# Designing a minibinder against a Hyphomonadaceae toxin

The target is a toxin from Hyphomonadaceae, possibly just one domain of it. Its site spans a helix, the following loop and a neighboring strand.

Target sequence: MTSLRLTDDARRDLADIRAYTLGMHGRTQADRYMRVLREGLKTLRQHPAIGYPVEDIHPGYRCYQISFHRVFYKIFDDAIAVVAILHQSQLPESQFEERGFTDPNSPPEKDQT

Starting binder, 76 residues: SSFFPSYDRRLRRLLAAMNRLYYRFLARRDDDDDDDDASKRVAAIYEAFLAAVLAQNTPAARRSFERMVRLLRSLQ

A model of the two together, with the target as the first chain:
């Protein structure tokens, strides 16, 4: 039973993407784009290996691009932890420094729900 | 992990190009459109493409990508 979980930072990234798209393109386009992101996350949940390893960021992290955003994640035994959802123009190194990383052998934190 | 599957550069480029087409198609459609013939054909080609990428079968992935291009052109 594979679950996909978002850290608090990744959840905030989704909210920021919706707010930006809403302000720039209106509600219809924001709803459509958020559906695209949800469909891409569904693909990632069903095919965790489809992402590309990003060794230069940290060992064990992978990246999967959904439309204009890159999803950074780690695979545990029975879960996928999404740690960031960044626009393709963003530099991921500074965001990973600011956020810290979840230990891949630890369960997700309780306060992330 | 001591083992990470990695795609060669051509598979990575094909995946990026296919995902640009696929997610653009999804973004232009409403939920009411999901069951039409075009959406079903797009989904089937995308599923075949993902299977080829996961099997690291570049020729099959390229064929599925070319089928997607032809299908989307025909829907214009």
């Amino acid at each position: 039973m594979t679950s996909l979980r978002l850290t608090d930072d990744a959840r905030r990234d989704l909210a920021d993407i919706r707010a930006y798209t809403l302000g720039m393109h209106g509600r219809t386009q924001a709803d459509r784009y958020m559906r695209v992101l949800r469909e891409g996350l569904k693909t990632l949940r069903q095919h965790p290996a489809i992402g590309y390893p990003v060794e230069d960021i940290h060992p064990g992290y992978r990246c999967y691009q959904i439309s204009f955003h890159r999803v950074f994640y780690k695979i545990f035994d029975d879960a996928i932890a999404v740690v960031a959802i960044l626009h393709q123009s963003q530099l991921p190194e500074s965001q990973f420094e600011e956020r810290g990383f979840t230990d891949p052998n630890s369960p997700p934190e309780k306060d992330q729900t | 992990s001591s083992f990470f599957p990695s795609y060669d550069r051509r598979l990575r480029r094909l995946l990026a190009a296919m995902n640009r087409l696929y997610y653009r198609f999804l973004a232009r459609r409403d939920d009411d459109d999901d069951d039409d013939d075009a959406s079903k054909r797009v989904a089937a080609i995308y599923e075949a493409f993902l299977a080829a990428v996961l099997a690291q079968n570049t020729p099959a992935a390229r064929r599925s990508f070319e089928r997607m291009v032809r299908l989307l052109r025909s829907l214009q």

All structures and binding effects here are computed, not measured. Each variant makes substitutions in the binder and is compared with the parent sequence, the best design so far.

## 1. D30->W

Binder loop residue D30 forms a salt bridge with target R32. What does D30->W do?

Result: A large predicted loss. Tryptophan lies against target R32 and R35, with a backbone hydrogen bond to R35, but these contacts apparently cannot replace the charge pair.

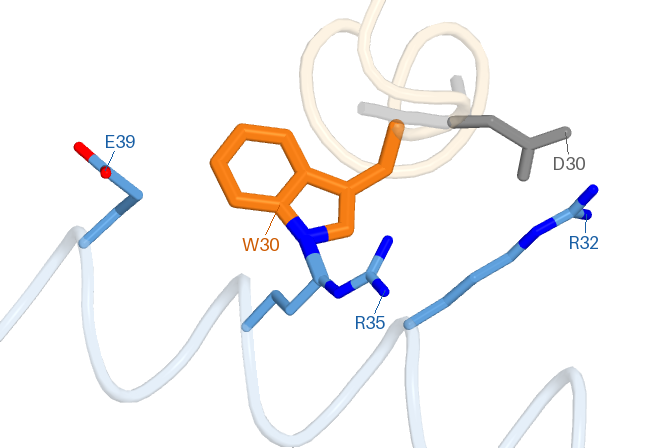
D30->W near target R32, R35 and E39, with the old side chain gray, the new one orange and target residues blue. Dashes in these pictures mark polar contacts in a single prediction; the description keeps to bonds found in a majority of the models.

## 2. R12->Q and L15->G

In the binder's first helix, R12 rests against target Y52 and L15 against target I50. How does R12->Q with L15->G fare?

Result: The pair brings a predicted loss. Glutamine still reaches Y52, but glycine leaves I50. Lost hydrophobic contact and glycine's poor fit in helices could contribute, though neither substitution is isolated.

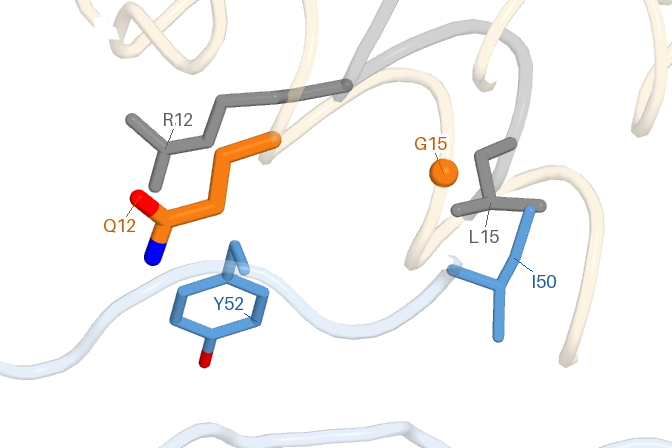
R12->Q and L15->G beside target I50 and Y52.

## 3. Y7->L

Binder loop residue Y7 has no steady target contact. Does Y7->L matter?

Result: Predicted binding is essentially unchanged, and the parent sequence stays. Leucine grazes target I50, while contacts gained and lost elsewhere may cancel.

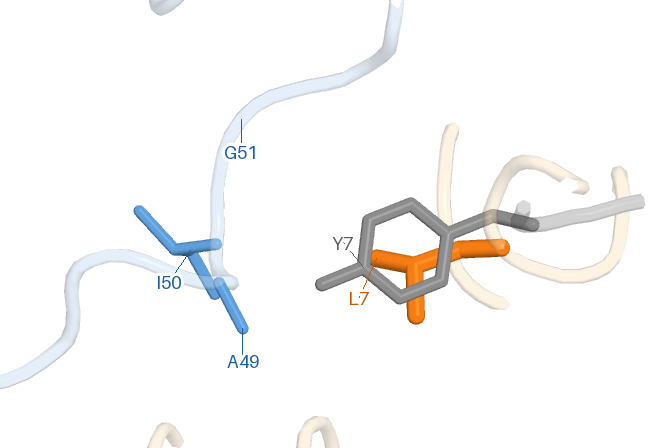
Y7->L near target A49, I50 and G51.

## 4. Y46->V

Y46, in the binder's second helix, hydrogen-bonds to target Y64. What follows from Y46->V?

Result: A predicted loss. Valine makes no steady target contact, and binder N19 also loses its bond to Y64. The side chain is probably too short to span the gap.

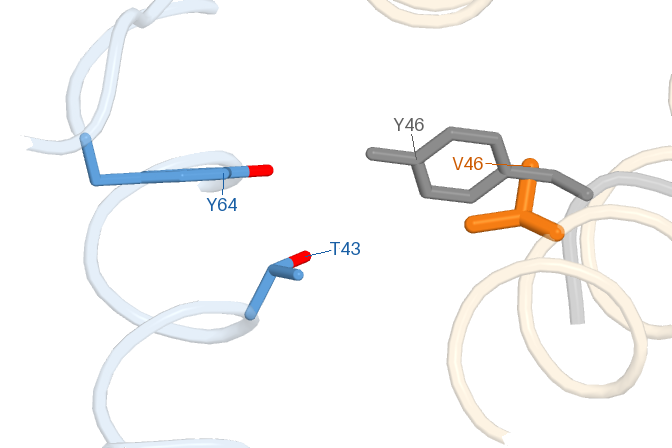
Y46->V opposite target T43 and Y64.

## 5. A27->Q, R29->Q and D30->L

Around the end of the binder's first helix, A27 brushes target R32 and V36, R29 brushes target R32 and R35, and D30 pairs with R32. What happens with A27->Q, R29->Q and D30->L?

Result: Together they give a large predicted loss. Binder Q27 meets V36, binder Q29 loses touch, and L30 lies against both arginines. Removing D30's charge is again a suspect, although binder D31 now pairs with R32.

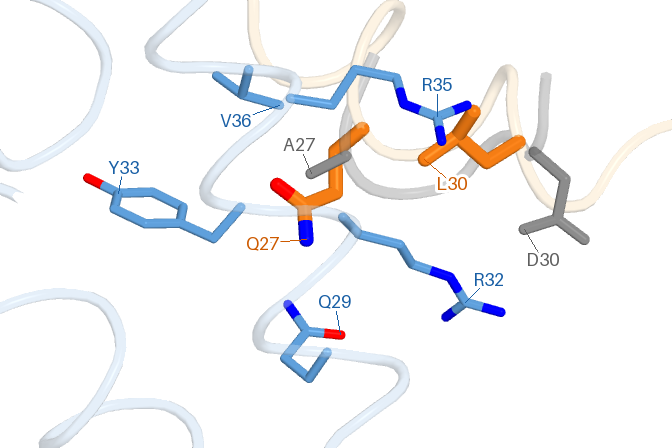
A27->Q and D30->L among target Q29, R32, Y33, R35 and V36.

## 6. N19->H

N19, in the binder's first helix, hydrogen-bonds to target Y64. How does N19->H compare?

Result: The predicted loss is large, and the binder has no reliable modelled position. Histidine can also hydrogen-bond, but its ring may be too bulky beside the target strand.

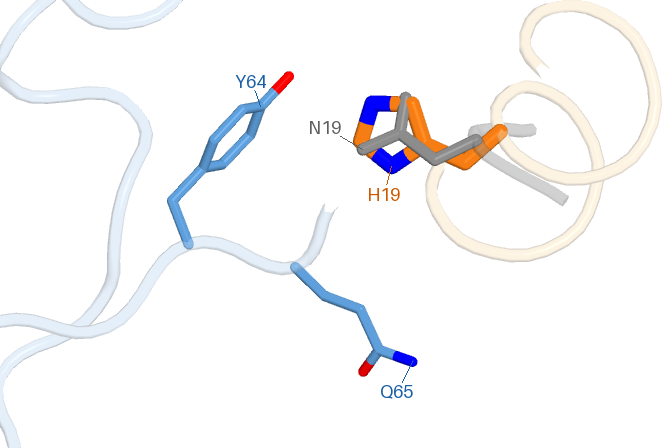
N19->H beside target Y64 and Q65.

## 7. L15->A and R28->Y

In the binder's first helix, L15 contacts target I50 and R28 skims target R32. What do L15->A and R28->Y do?

Result: A large predicted loss, with the binder shifting position. Alanine no longer reaches I50, and tyrosine only grazes target Q29. Both variants that shorten L15 lose ground, suggesting that its bulk helps, but both include another substitution.

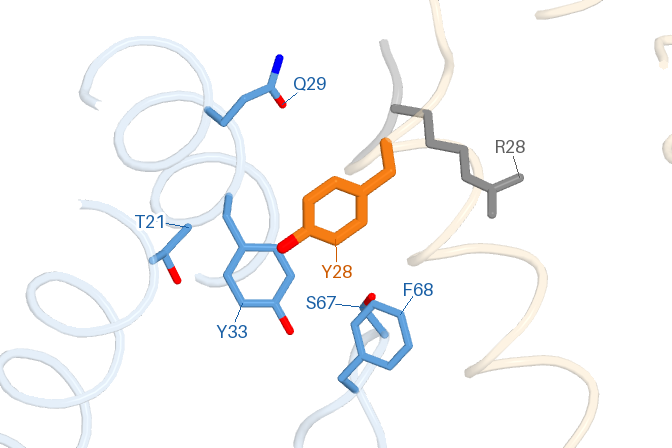
R28->Y near target Q29, Y33, S67 and F68, with the old binder overlaid on the new pose.

## 8. R12->Q, N19->S and R29->E

Binder R12 contacts target Y52, N19 bonds to target Y64, and R29 lightly touches target R32 and R35. What comes of R12->Q, N19->S and R29->E?

Result: This variant shows a large predicted loss and cannot be placed with confidence. Serine may be too short for asparagine's bonding, but the three effects cannot be separated.

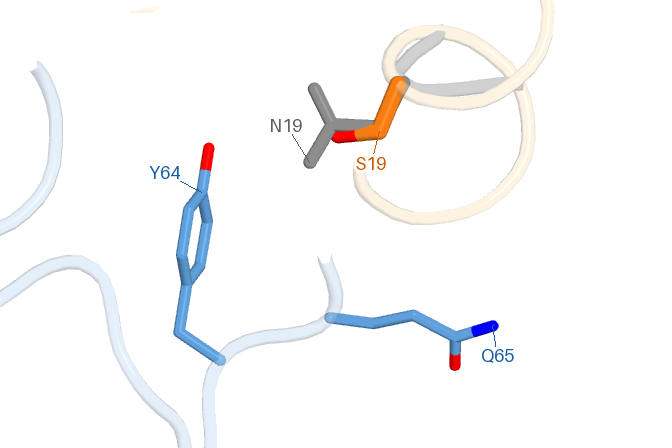
N19->S near target Y64 and Q65, with the variant overlaid on the earlier design's pose.

## 9. S2->P and F4->T

S2 and F4, in the binder's opening loop, have no steady target contacts. What is the effect of S2->P with F4->T?

Result: A predicted gain, making this the parent sequence. Neither new residue holds the target, so contacts do not explain it. Proline may stiffen the loop, or threonine may suit an exposed position better than phenylalanine.

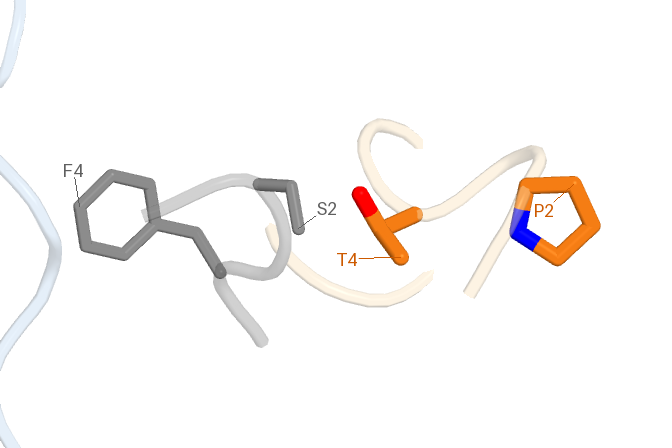
S2->P and F4->T, with the old binder overlaid on the new pose and no target residue close enough to draw.

## 10. R12->I

Binder R12 lies against target Y52. How does R12->I perform?

Result: It yields a predicted loss. Isoleucine still contacts Y52, while binder L26 loses target E39. Arginine's long, charged side chain may suit the aromatic ring better than a branched hydrocarbon does.

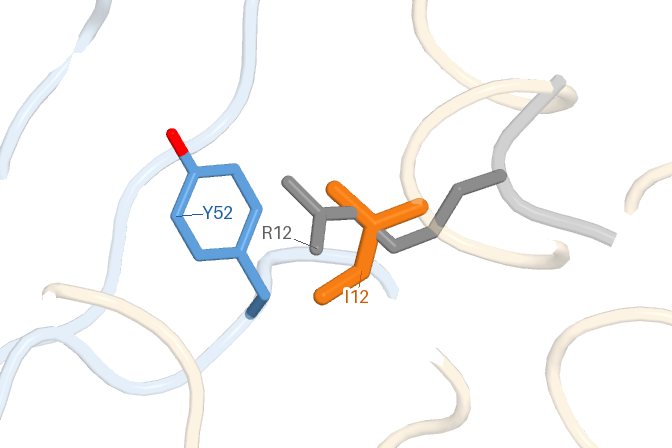
R12->I beside target Y52.

## 11. L50->H

L50, in the binder's second helix, sits against target H47 and I50. What does L50->H change?

Result: A large predicted loss follows, with no dependable binding arrangement. A rigid, polar ring probably fits poorly where leucine meets the hydrophobic I50.

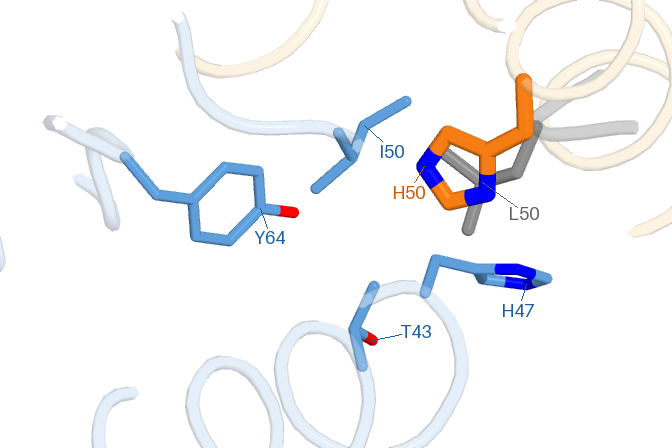
L50->H near target T43, H47, I50 and Y64.

## 12. A27->Y

Binder A27, late in the first helix, only brushes target R32, R35 and V36. What happens with A27->Y?

Result: The substitution gives a predicted gain and joins the parent sequence. Tyrosine lies against target R32, Y33 and V36 and hydrogen-bonds to target Q29. Its ring likely fills space that alanine leaves empty, with the hydroxyl reaching a polar partner.

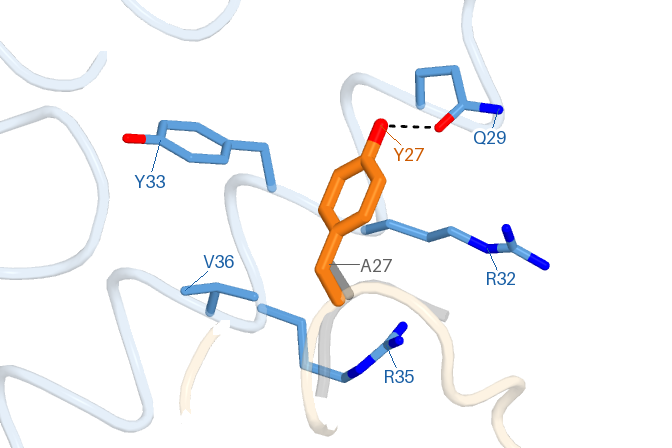
A27->Y among target Q29, R32, Y33, R35 and V36.

## 13. L50->Q

Binder L50 now contacts target I50. How does L50->Q fare?

Result: A large predicted loss. Glutamine still touches I50, but binder L15 no longer does, and binder E47 loses its hydrogen bond to target H47. A polar amide probably disrupts this hydrophobic cluster.

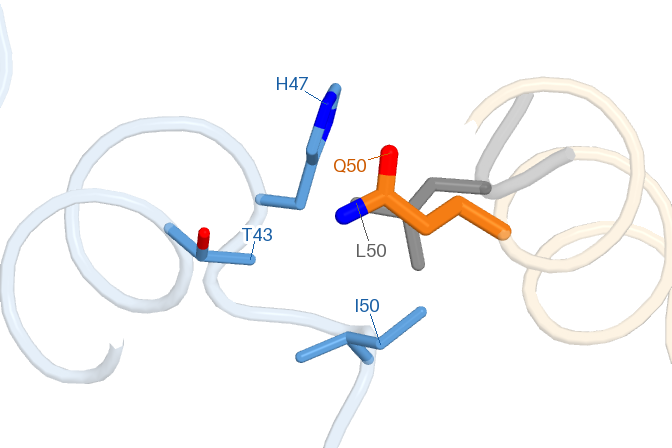
L50->Q beside target T43, H47 and I50.

## 14. Y23->M and L50->M

Y23, in the binder's first helix, nestles among target V36, G40, I66 and S67 and hydrogen-bonds to target Y64. Binder L50 contacts target I50. What do Y23->M and L50->M do?

Result: The pair produces a large predicted loss and no trustworthy placement. Both methionines are hydrophobic, so shape or the missing hydroxyl may matter. Either substitution could be responsible.

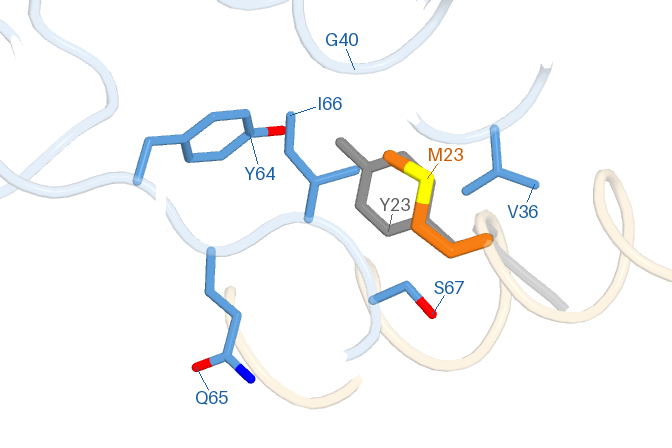
Y23->M near target V36, G40, Y64, I66 and S67.

## 15. D31->E, D34->V and Y46->F

In the loop between the binder's helices, D31 pairs with target R35 and D34 has no steady contact. Binder Y46 bonds to target Y64. What follows from D31->E, D34->V and Y46->F?

Result: A predicted gain, and all three enter the parent sequence. Glutamate keeps the salt bridge, and valine adds contact with R35. Phenylalanine only grazes target T43 and Y64, but binder N19 and Y23 now lie against Y64, and N19 bonds to target Q65's backbone. No single substitution can be credited, though comparison with Y46->V suggests that the ring matters more than its hydroxyl.

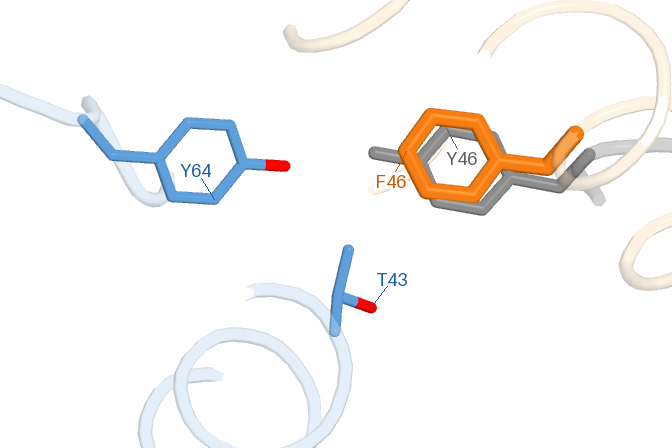
Y46->F opposite target T43 and Y64.

## 16. T4->E, R12->Q and V53->F

Binder T4 skims target P53 and R62, while R12 both contacts and hydrogen-bonds to target Y52. V53, in the binder's second helix, meets target I50. How do T4->E, R12->Q and V53->F compare?

Result: There is no clear predicted change, so the parent sequence stands. Glutamate forms a salt bridge with R62, glutamine only brushes I50 and Y52, and phenylalanine keeps contact with I50. The new charge pair may offset the looser hold on Y52.

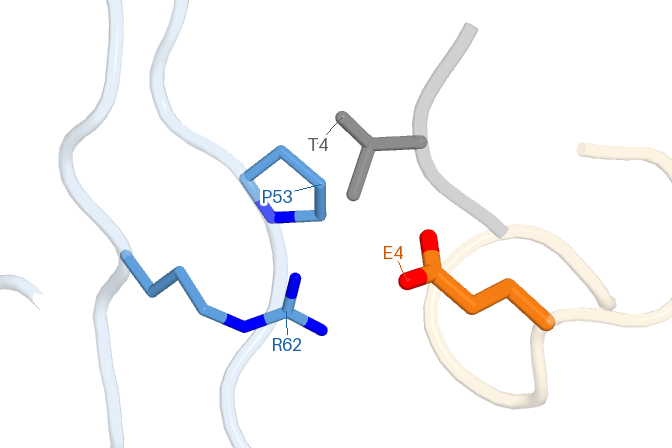
T4->E near target P53 and R62, with the old binder overlaid on the new pose.

## 17. Y23->F

Binder Y23 contacts target V36, G40, Y64, I66 and S67 and hydrogen-bonds to Y64. What does Y23->F do?

Result: A predicted loss. Phenylalanine keeps the same neighbors but cannot make the hydrogen bond, which suggests that the hydroxyl helps anchor the binder.

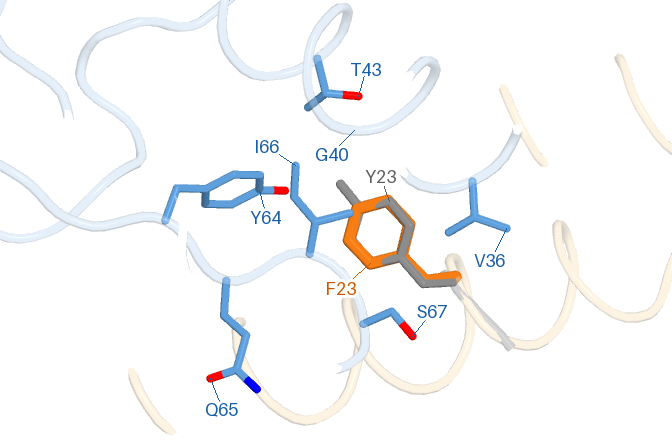
Y23->F among target V36, G40, Y64, I66 and S67.

## 18. S6->N, R12->L and Y23->L

Binder loop residue S6 grazes target Y52, R12 bonds to Y52, and Y23 sits between the target's helix and strand. What comes of S6->N, R12->L and Y23->L?

Result: The predicted loss is large, and the binder's placement is uncertain. This agrees with the losses from R12->I and Y23->F, although no substitution is isolated here.

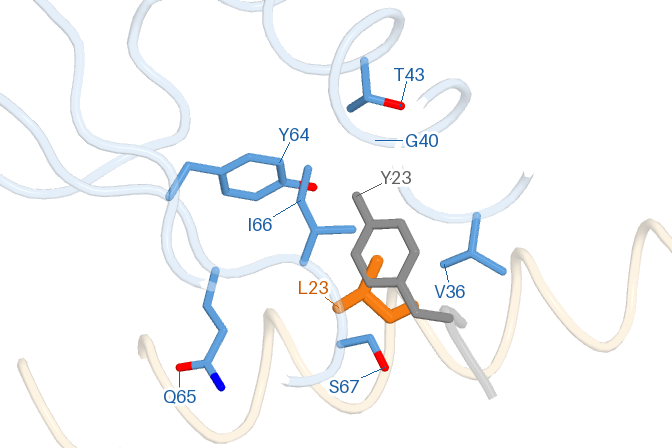
Y23->L near target V36, G40, Y64, I66 and S67.

## What the target wants

The best design is variant 15, carrying S2->P, F4->T, A27->Y, D31->E, D34->V and Y46->F. It shows a large predicted gain over the start, with a confidently modelled interface.

Final binder: SPFTPSYDRRLRRLLAAMNRLYYRFLYRRDEDDVDDDASKRVAAIFEAFLAAVLAQNTPAARRSFERMVRLLRSLQ

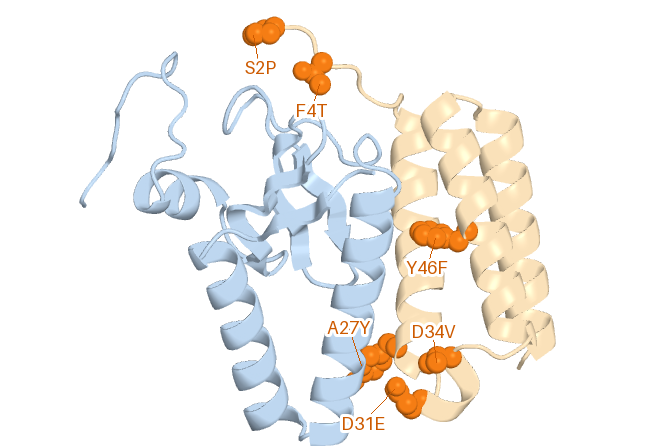
The final complex, with the target pale blue, the binder pale orange and side chains that differ from the start as orange spheres.

The predictions favor two tyrosines on the binder's first helix: Y23 between target V36 and I66, bonding to target Y64, and Y27 against target R32, Y33 and V36, bonding to target Q29. They also favor asparagine at binder position 19 beside the target strand, and acidic residues at binder positions 30 and 31 facing target R32 and R35.

Around target I50, they favor hydrophobic side chains, especially binder L50, supported by V53, L54 and probably L15. Arginine at binder position 12 suits target Y52, though glutamine is tolerated in one combination. Binder position 46 appears to need a ring but not a hydroxyl.

The predictions argue against polar residues at binder position 50, uncharged bulk at 30, histidine at 19, valine at 46 and removing the hydroxyl at 23. Keeping a contact is not enough, since several predicted losses touch the same target residues with different chemistry.